Researcher: The binder, a nanobody, covers a patch of loops and short strands on an EVE domain-containing protein from Chloroflexota, where acidic side chains lie beside nonpolar ones.

The target: MPTPGIKLVRAGWNDDAIIGFSDRGAARWHDSLPPGTRMLVYETTSKPKGSTAKGAKAIVGEVEVTGTFEEGEQLRAPGEDHDRLLPVKTVIRRNDANPVPLERVREIIDDPKWPRMGETWKPLTETQYRELVQLLRGE

The starting nanobody, numbered sequentially rather than by an antibody scheme: QVQLQESGGGLVQPGGSLRLSCAASGTPVSKLALGWYRQAPGKERELVASIFRLGTINYAESVEGRFTISRDNVKNTLYLQMNSLKPEDTAMYYCRDILRDSWGQGTQVTVSS

A model of the two together, with the target as the first chain:
Amino acid sequence: MPTPGIKLVRAGWNDDAIIGFSDRGAARWHDSLPPGTRMLVYETTSKPKGSTAKGAKAIVGEVEVTGTFEEGEQLRAPGEDHDRLLPVKTVIRRNDANPVPLERVREIIDDPKWPRMGETWKPLTETQYRELVQLLRGE
Amino acid sequence: QVQLQESGGGLVQPGGSLRLSCAASGTPVSKLALGWYRQAPGKERELVASIFRLGTINYAESVEGRFTISRDNVKNTLYLQMNSLKPEDTAMYYCRDILRDSWGQGTQVTVSS
Repeated sequence: MPTPGIKLVRAGWNDDAIIGFSDRGAARWHDSLPPGTRMLVYETTSKPKGSTAKGAKAIVGEVEVTGTFEEGEQLRAPGEDHDRLLPVKTVIRRNDANPVPLERVREIIDDPKWPRMGETWKPLTETQYRELVQLLRGE
Repeated sequence: QVQLQESGGGLVQPGGSLRLSCAASGTPVSKLALGWYRQAPGKERELVASIFRLGTINYAESVEGRFTISRDNVKNTLYLQMNSLKPEDTAMYYCRDILRDSWGQGTQVTVSS
């Protein structure tokens, strides 16, 4: 089983068909993100340009990687970073989820300073993953 | 820039079938990552099915086994075959170029007695 993790996304994520990485992030994590990888989606307060979305500061859903990185064109306004795009399918839909707030995530991963700038993928132990998924499902 | 035009929507009884088409121009469909999305009144738009350049196909759990996404490189068209339709499938259906975030105008599907 591939190592599960938490993926940070900007505000406004809504069970999309892809998960975006910067070119640098994709290069760093490519070998760690094979099909079958489970991602808990953490929505930050960071907004795409022109967005009015409010970020949840919480894990809001779960996806599973279903393909390899596709070359992406810019999904945002000109002048923003290009995304490398990873096909995913939804495992726990946002509207079916019980959001797991930042403070609870920090307790479970035992890291009171998470998330750190520049780190959008956080690998999890099996125990951390199972605890977070139980909370996300409201169990 | 790709342009997308949906067609094939209509009124159908529960249990019936429809095939939606999304004609693409400007780029071959074989070079696109494409998805069908739907939006019911008062709801947010949701992914129904996707097909990626390298062949990956994904379906929403609510339609898996009933809907089939495909593309025809000769006609440069994306399809959604919808079988065993249910009232909850009633929505405006949209075709999307996923990588460029480009949308068609939509086609209405209504499943009703």

Modeller: Every structure and outcome here is computed, with nothing measured in a lab. Each trial is compared with the reference, the best design so far.

Researcher: The binder's L99, in CDR3, rests against target L85. Might L99A be expected to bind more poorly?

Modeller: No, it should bind better, and it becomes the reference. Alanine only grazes target E73, Q74 and L85. The contacts don't explain the gain, though a smaller side chain may let the loop settle more easily.

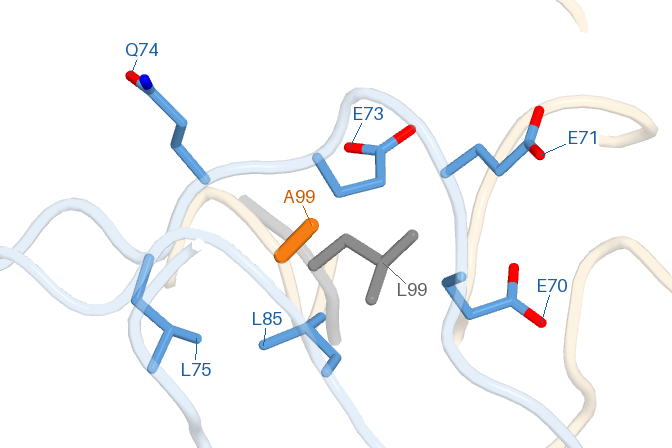
L99A near target E73, Q74 and L85, with the old side chain gray, the new one orange and target residues blue. These views use one predicted model apiece and draw its polar contacts as dashes; some don't hold up in repeat predictions, and the text doesn't count them.

Researcher: K31, in CDR1, has no stable contact with the target. Is K31R predicted to be a poorer binder?

Modeller: No, an equivalent one, so the reference stands. Binder E44 gains a hydrogen bond to target N14, but the arginine itself finds no lasting partner, probably being too far away.

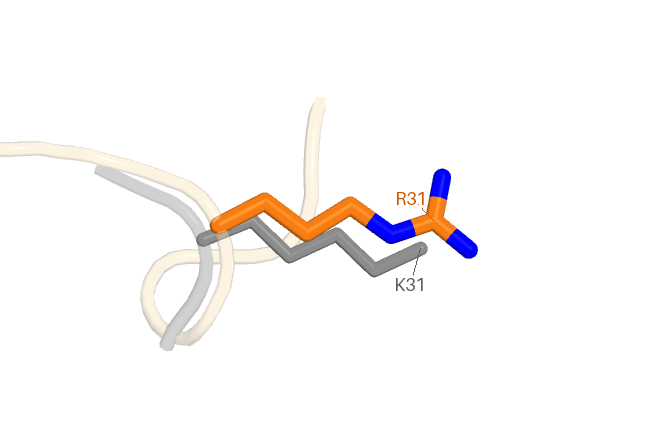
K31R, with no target residue near enough to draw.

Researcher: F52, in CDR2, nestles against target A17, I18, E70 and P87. Is the prediction for F52I beneficial, detrimental or neutral?

Modeller: Strongly detrimental. The binder no longer has a reliable placement. Isoleucine is nonpolar too, but presumably cannot fill the space as the flat ring does.

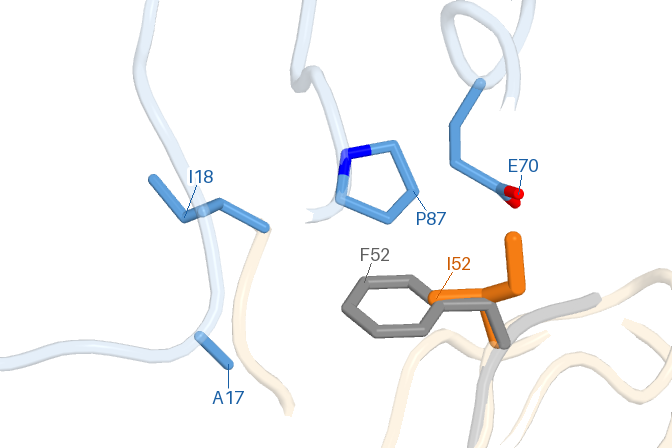
F52I overlaid on the earlier pose, with target A17, I18, E70 and P87.

Researcher: Neighbouring R53 holds target E70 through a backbone hydrogen bond and a salt bridge. Does R53Y strengthen predicted binding?

Modeller: No, it gets far weaker. Tyrosine lies against target E71 and Q74, both bonds to E70 go, and binder R100 loses its salt bridge to target E73. The bulky ring may unsettle the loop.

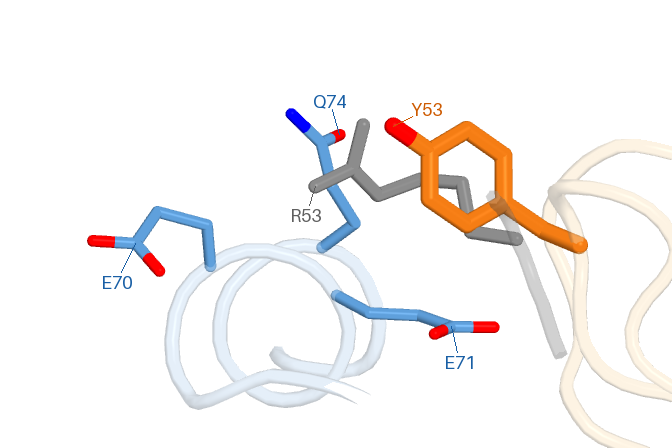
R53Y beside target E70, E71 and Q74.

Researcher: D101, in CDR3, makes no lasting contact. After D101W, should the binder attach better?

Modeller: No, less well, the predictions say. Tryptophan reaches target P78 and binder I98 meets target A17, but the R100 salt bridge to target E73 disappears. Accommodating so large a ring may cost more than it returns.

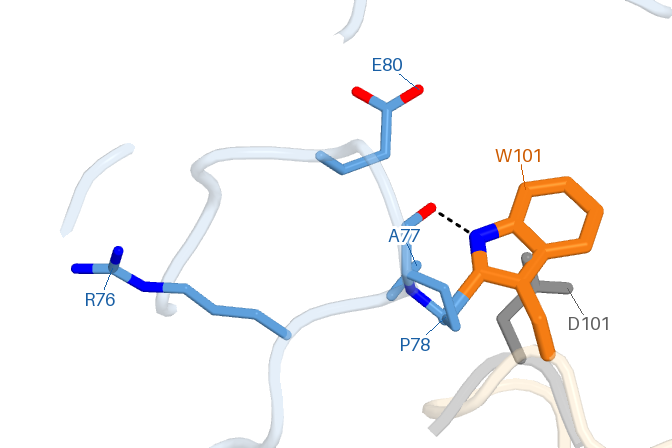
D101W near target R76, A77, P78 and E80.

Researcher: Back to F52, whose ring sits among target A17, I18, E70 and P87. F52S: gain, loss or wash?

Modeller: A large predicted loss, with no trustworthy arrangement of the complex. Small, polar serine probably leaves that nonpolar surface uncovered.

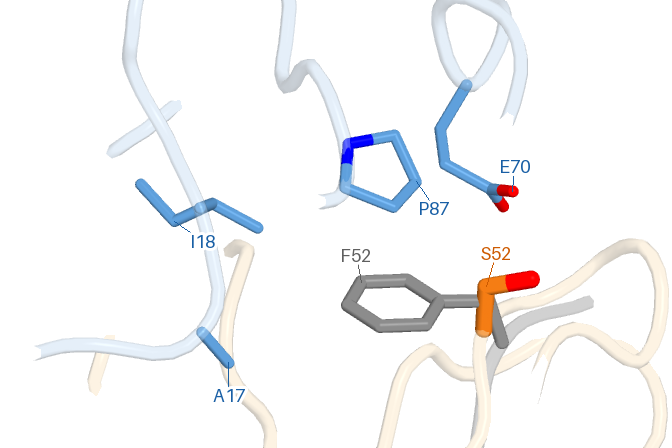
F52S superimposed on the earlier pose, with target A17, I18, E70 and P87.

Researcher: L54, in CDR2, only brushes target T68 and E70. Might L54K be expected to bind more poorly?

Modeller: No, it should bind better, and it joins L99A in the reference. K54 hydrogen-bonds to target T68 and the backbone of F69, and its own backbone bonds to E70. Binder R53 gains a bond to the target's E71 backbone, while binder N58 leaves target K89. A flexible, positive side chain plausibly suits this polar, acidic loop.

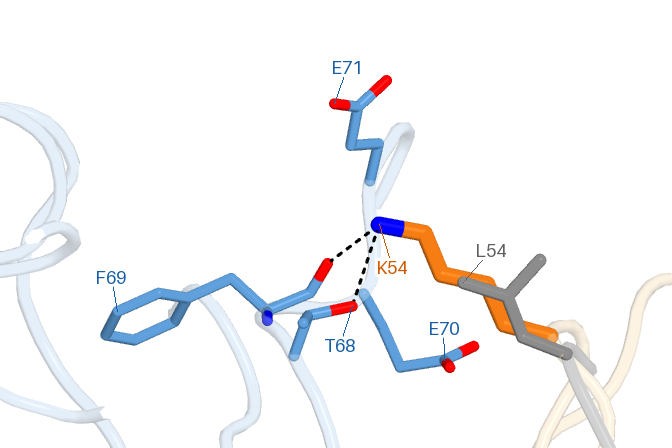
L54K alongside target T68, F69, E70 and E71.

Researcher: In this reference, the binder's R100 just skims target R76. Is R100K a poorer binder in the predictions?

Modeller: No, an equivalent one, and it is not kept. Lysine retains the charge and makes no steady contact, so little seems to be at stake.

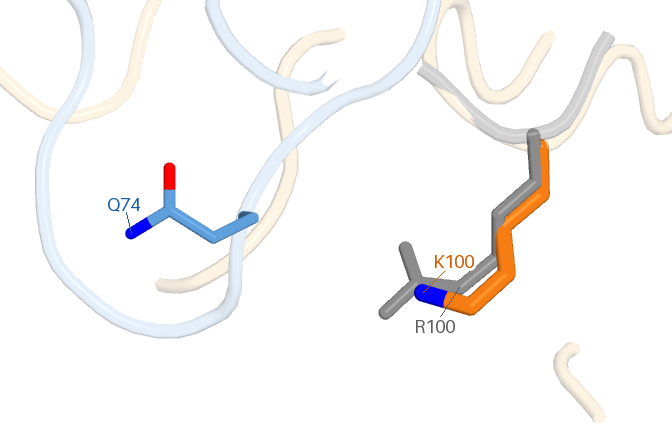
R100K near target Q74.

Researcher: F52 still covers target A17, I18, E70 and P87. Which label fits F52N: beneficial, detrimental or neutral?

Modeller: Detrimental, by a wide predicted margin, and the binder's position becomes uncertain. Asparagine's amide is flat, but likely too small and polar to replace the ring.

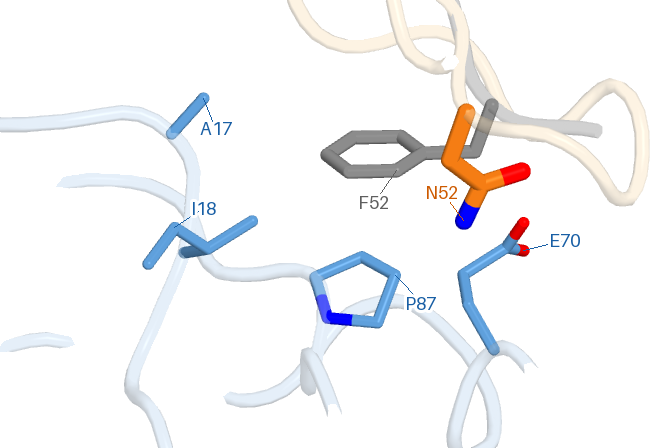
F52N placed on the earlier pose, with target A17, I18, E70 and P87.

Researcher: The binder's D101 remains without a steady partner. Does D101N strengthen modelled binding?

Modeller: No, it stays about the same, as does the reference. Asparagine finds no partner either. This suggests the charge matters little, and that tryptophan's trouble was bulk.

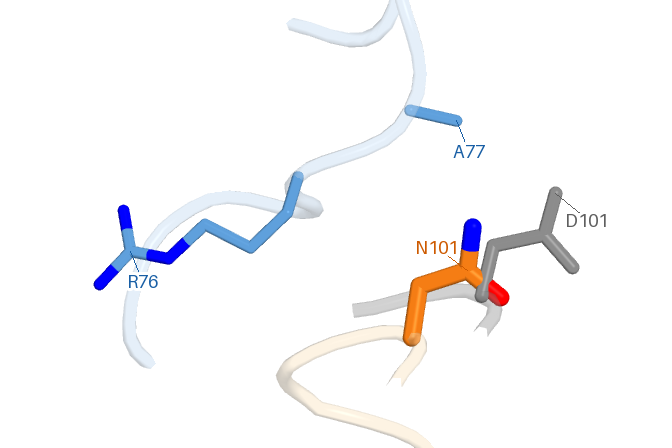
D101N near target R76 and A77.

Researcher: R53 now leans on target E70, keeps both bonds to it, and hydrogen-bonds to the E71 backbone. Is R53L expected to attach better?

Modeller: No, about as before, so arginine stays. Leucine preserves the backbone bond to E70 and meets target L75, while binder R100 bonds to the target's Q74 backbone. The salt bridge appears replaceable, so its loss alone is unlikely to explain the tyrosine result.

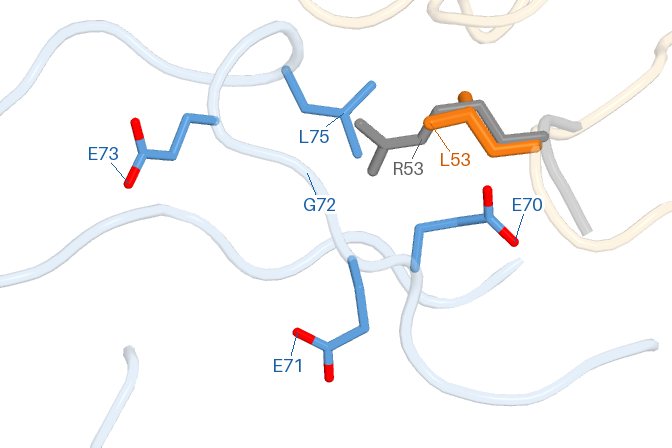
R53L with target E70, E71 and L75.

Researcher: What about F52W, at the ring touching target A17, I18, E70 and P87: gain, loss or wash?

Modeller: A large predicted loss. Tryptophan keeps all those neighbours and adds target L85, so the contacts alone don't account for it. With the other substitutions, it suggests a site closely matched to phenylalanine's size and shape.

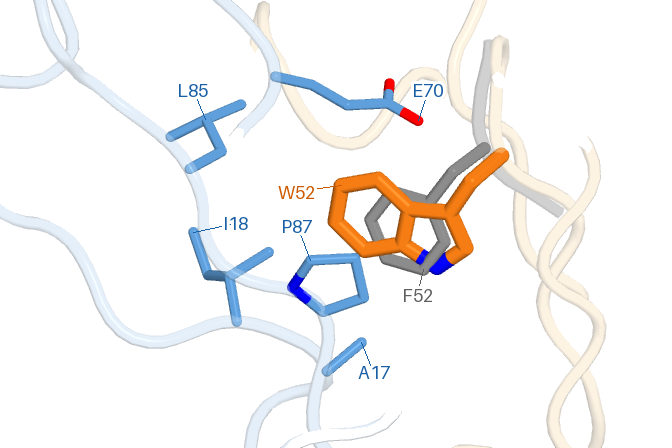
F52W among target A17, I18, E70, L85 and P87.

Researcher: T56, in CDR2, lies against target T66. Might T56V be expected to bind more poorly?

Modeller: No, binding should be similar, and the reference is unchanged. Valine has nearly the same shape and touches T66 too, so the hydroxyl seems unnecessary.

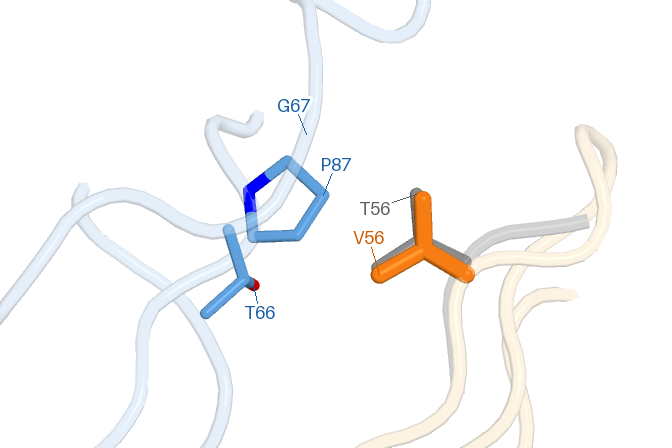
T56V near target T66, G67 and P87.

Researcher: R53 still has its packing and bonds with target E70, and its bond to the E71 backbone. Is R53P predicted to be a poorer binder?

Modeller: No, a better one, and it enters the reference. Proline scarcely reaches E70. Elsewhere, binder T56 meets target P87, binder I98 meets target A17, and binder R96 moves its salt bridge from target D16 to D15. Proline restricts the backbone, so it may hold CDR2 in a favorable shape that leucine does not enforce and tyrosine disturbs.

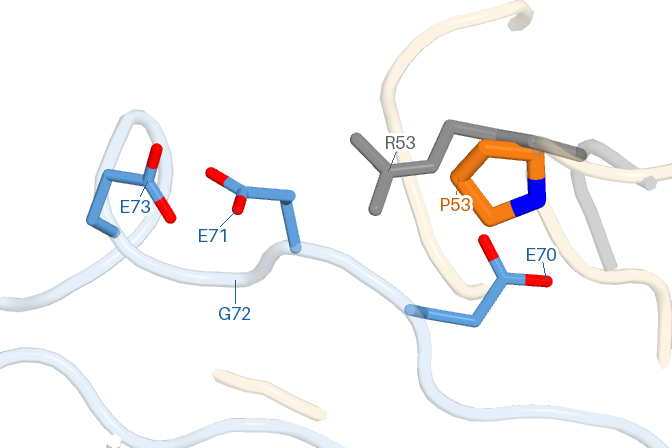
R53P beside target E70, E71, G72 and E73.

Researcher: The binder's K54 now rests on target E70, bonds to it through its own backbone, and hydrogen-bonds to the F69 backbone. Is reverting with K54L beneficial, detrimental or neutral?

Modeller: Neutral in the predictions, so lysine stays. Leucine loses the F69 bond but keeps both E70 contacts, and binder T56 picks up target G67. Lysine's earlier advantage may depend on context, fading once proline sits next door.

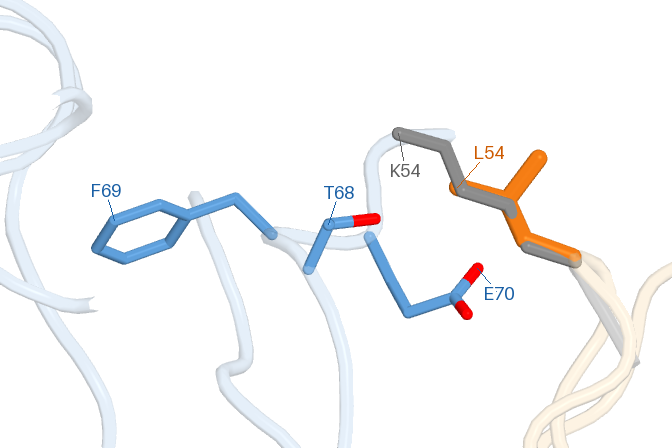
K54L alongside target T68, F69 and E70.

Researcher: The binder's T56 now touches target T66 and P87. Does T56R strengthen predicted binding?

Modeller: No, it gets far weaker, and the mutation is dropped. Arginine touches target T66, bonds to its backbone and forms a salt bridge with E71, but the whole binder shifts. New contacts appear with target L75, N95 and D16, while binder L47 leaves D16, F52 leaves E70 and K54 loses its F69 bond. The long side chain probably cannot fit without displacing the binder.

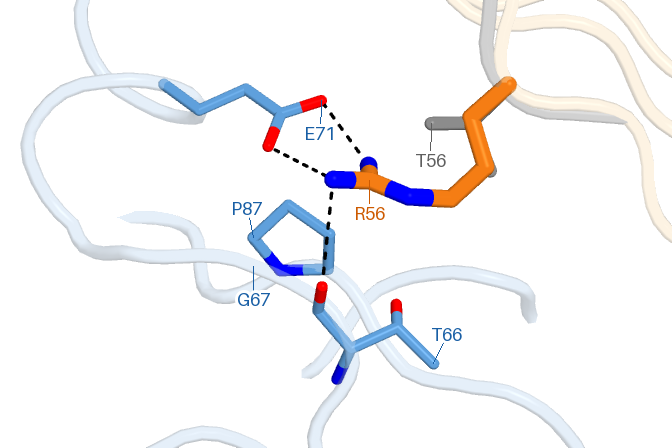
T56R with target T66, G67, E71 and P87, the old binder overlaid on the new pose.

Researcher: Which design is best overall?

Modeller: The one carrying L99A, L54K and R53P. It is predicted to bind far better than the start, with a confidently modelled interface.

Its sequence: QVQLQESGGGLVQPGGSLRLSCAASGTPVSKLALGWYRQAPGKERELVASIFPKGTINYAESVEGRFTISRDNVKNTLYLQMNSLKPEDTAMYYCRDIARDSWGQGTQVTVSS

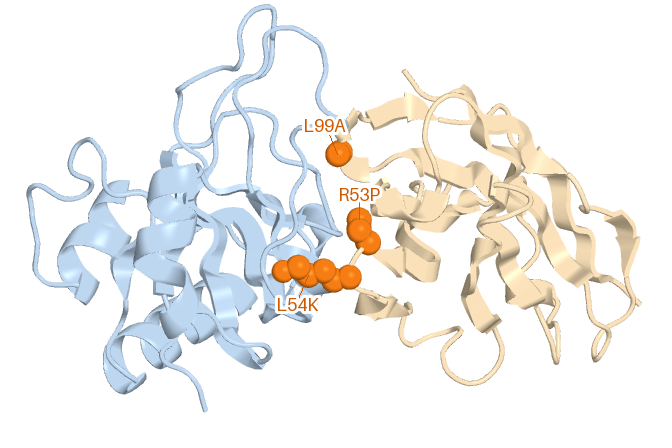
The final complex, target pale blue and binder pale orange, with side chains that differ from the start as orange spheres.

Researcher: What does this target want from a binder?

Modeller: Above all, the predictions favor phenylalanine at binder position 52, against target I18, E70 and P87. Around it they favor proline at 53, lysine or leucine at 54 with a backbone bond to target E70, and compact threonine or valine at 56 beside target T66. In CDR3 they prefer a small alanine at 99, which ends up against target L75.

Several supporting binder residues were never varied: R96 pairs with target D15, I98 covers A17 and I18, L47 touches D16 and A17, N58 bonds to T66, and E44 to N95. Conservative swaps at binder positions 31, 100 and 101 make little difference.

The predictions argue against replacing F52, and against tyrosine at 53, arginine at 56 or tryptophan at 101. Those larger side chains all find new contacts yet lower predicted binding, so fit appears to matter more here than reach.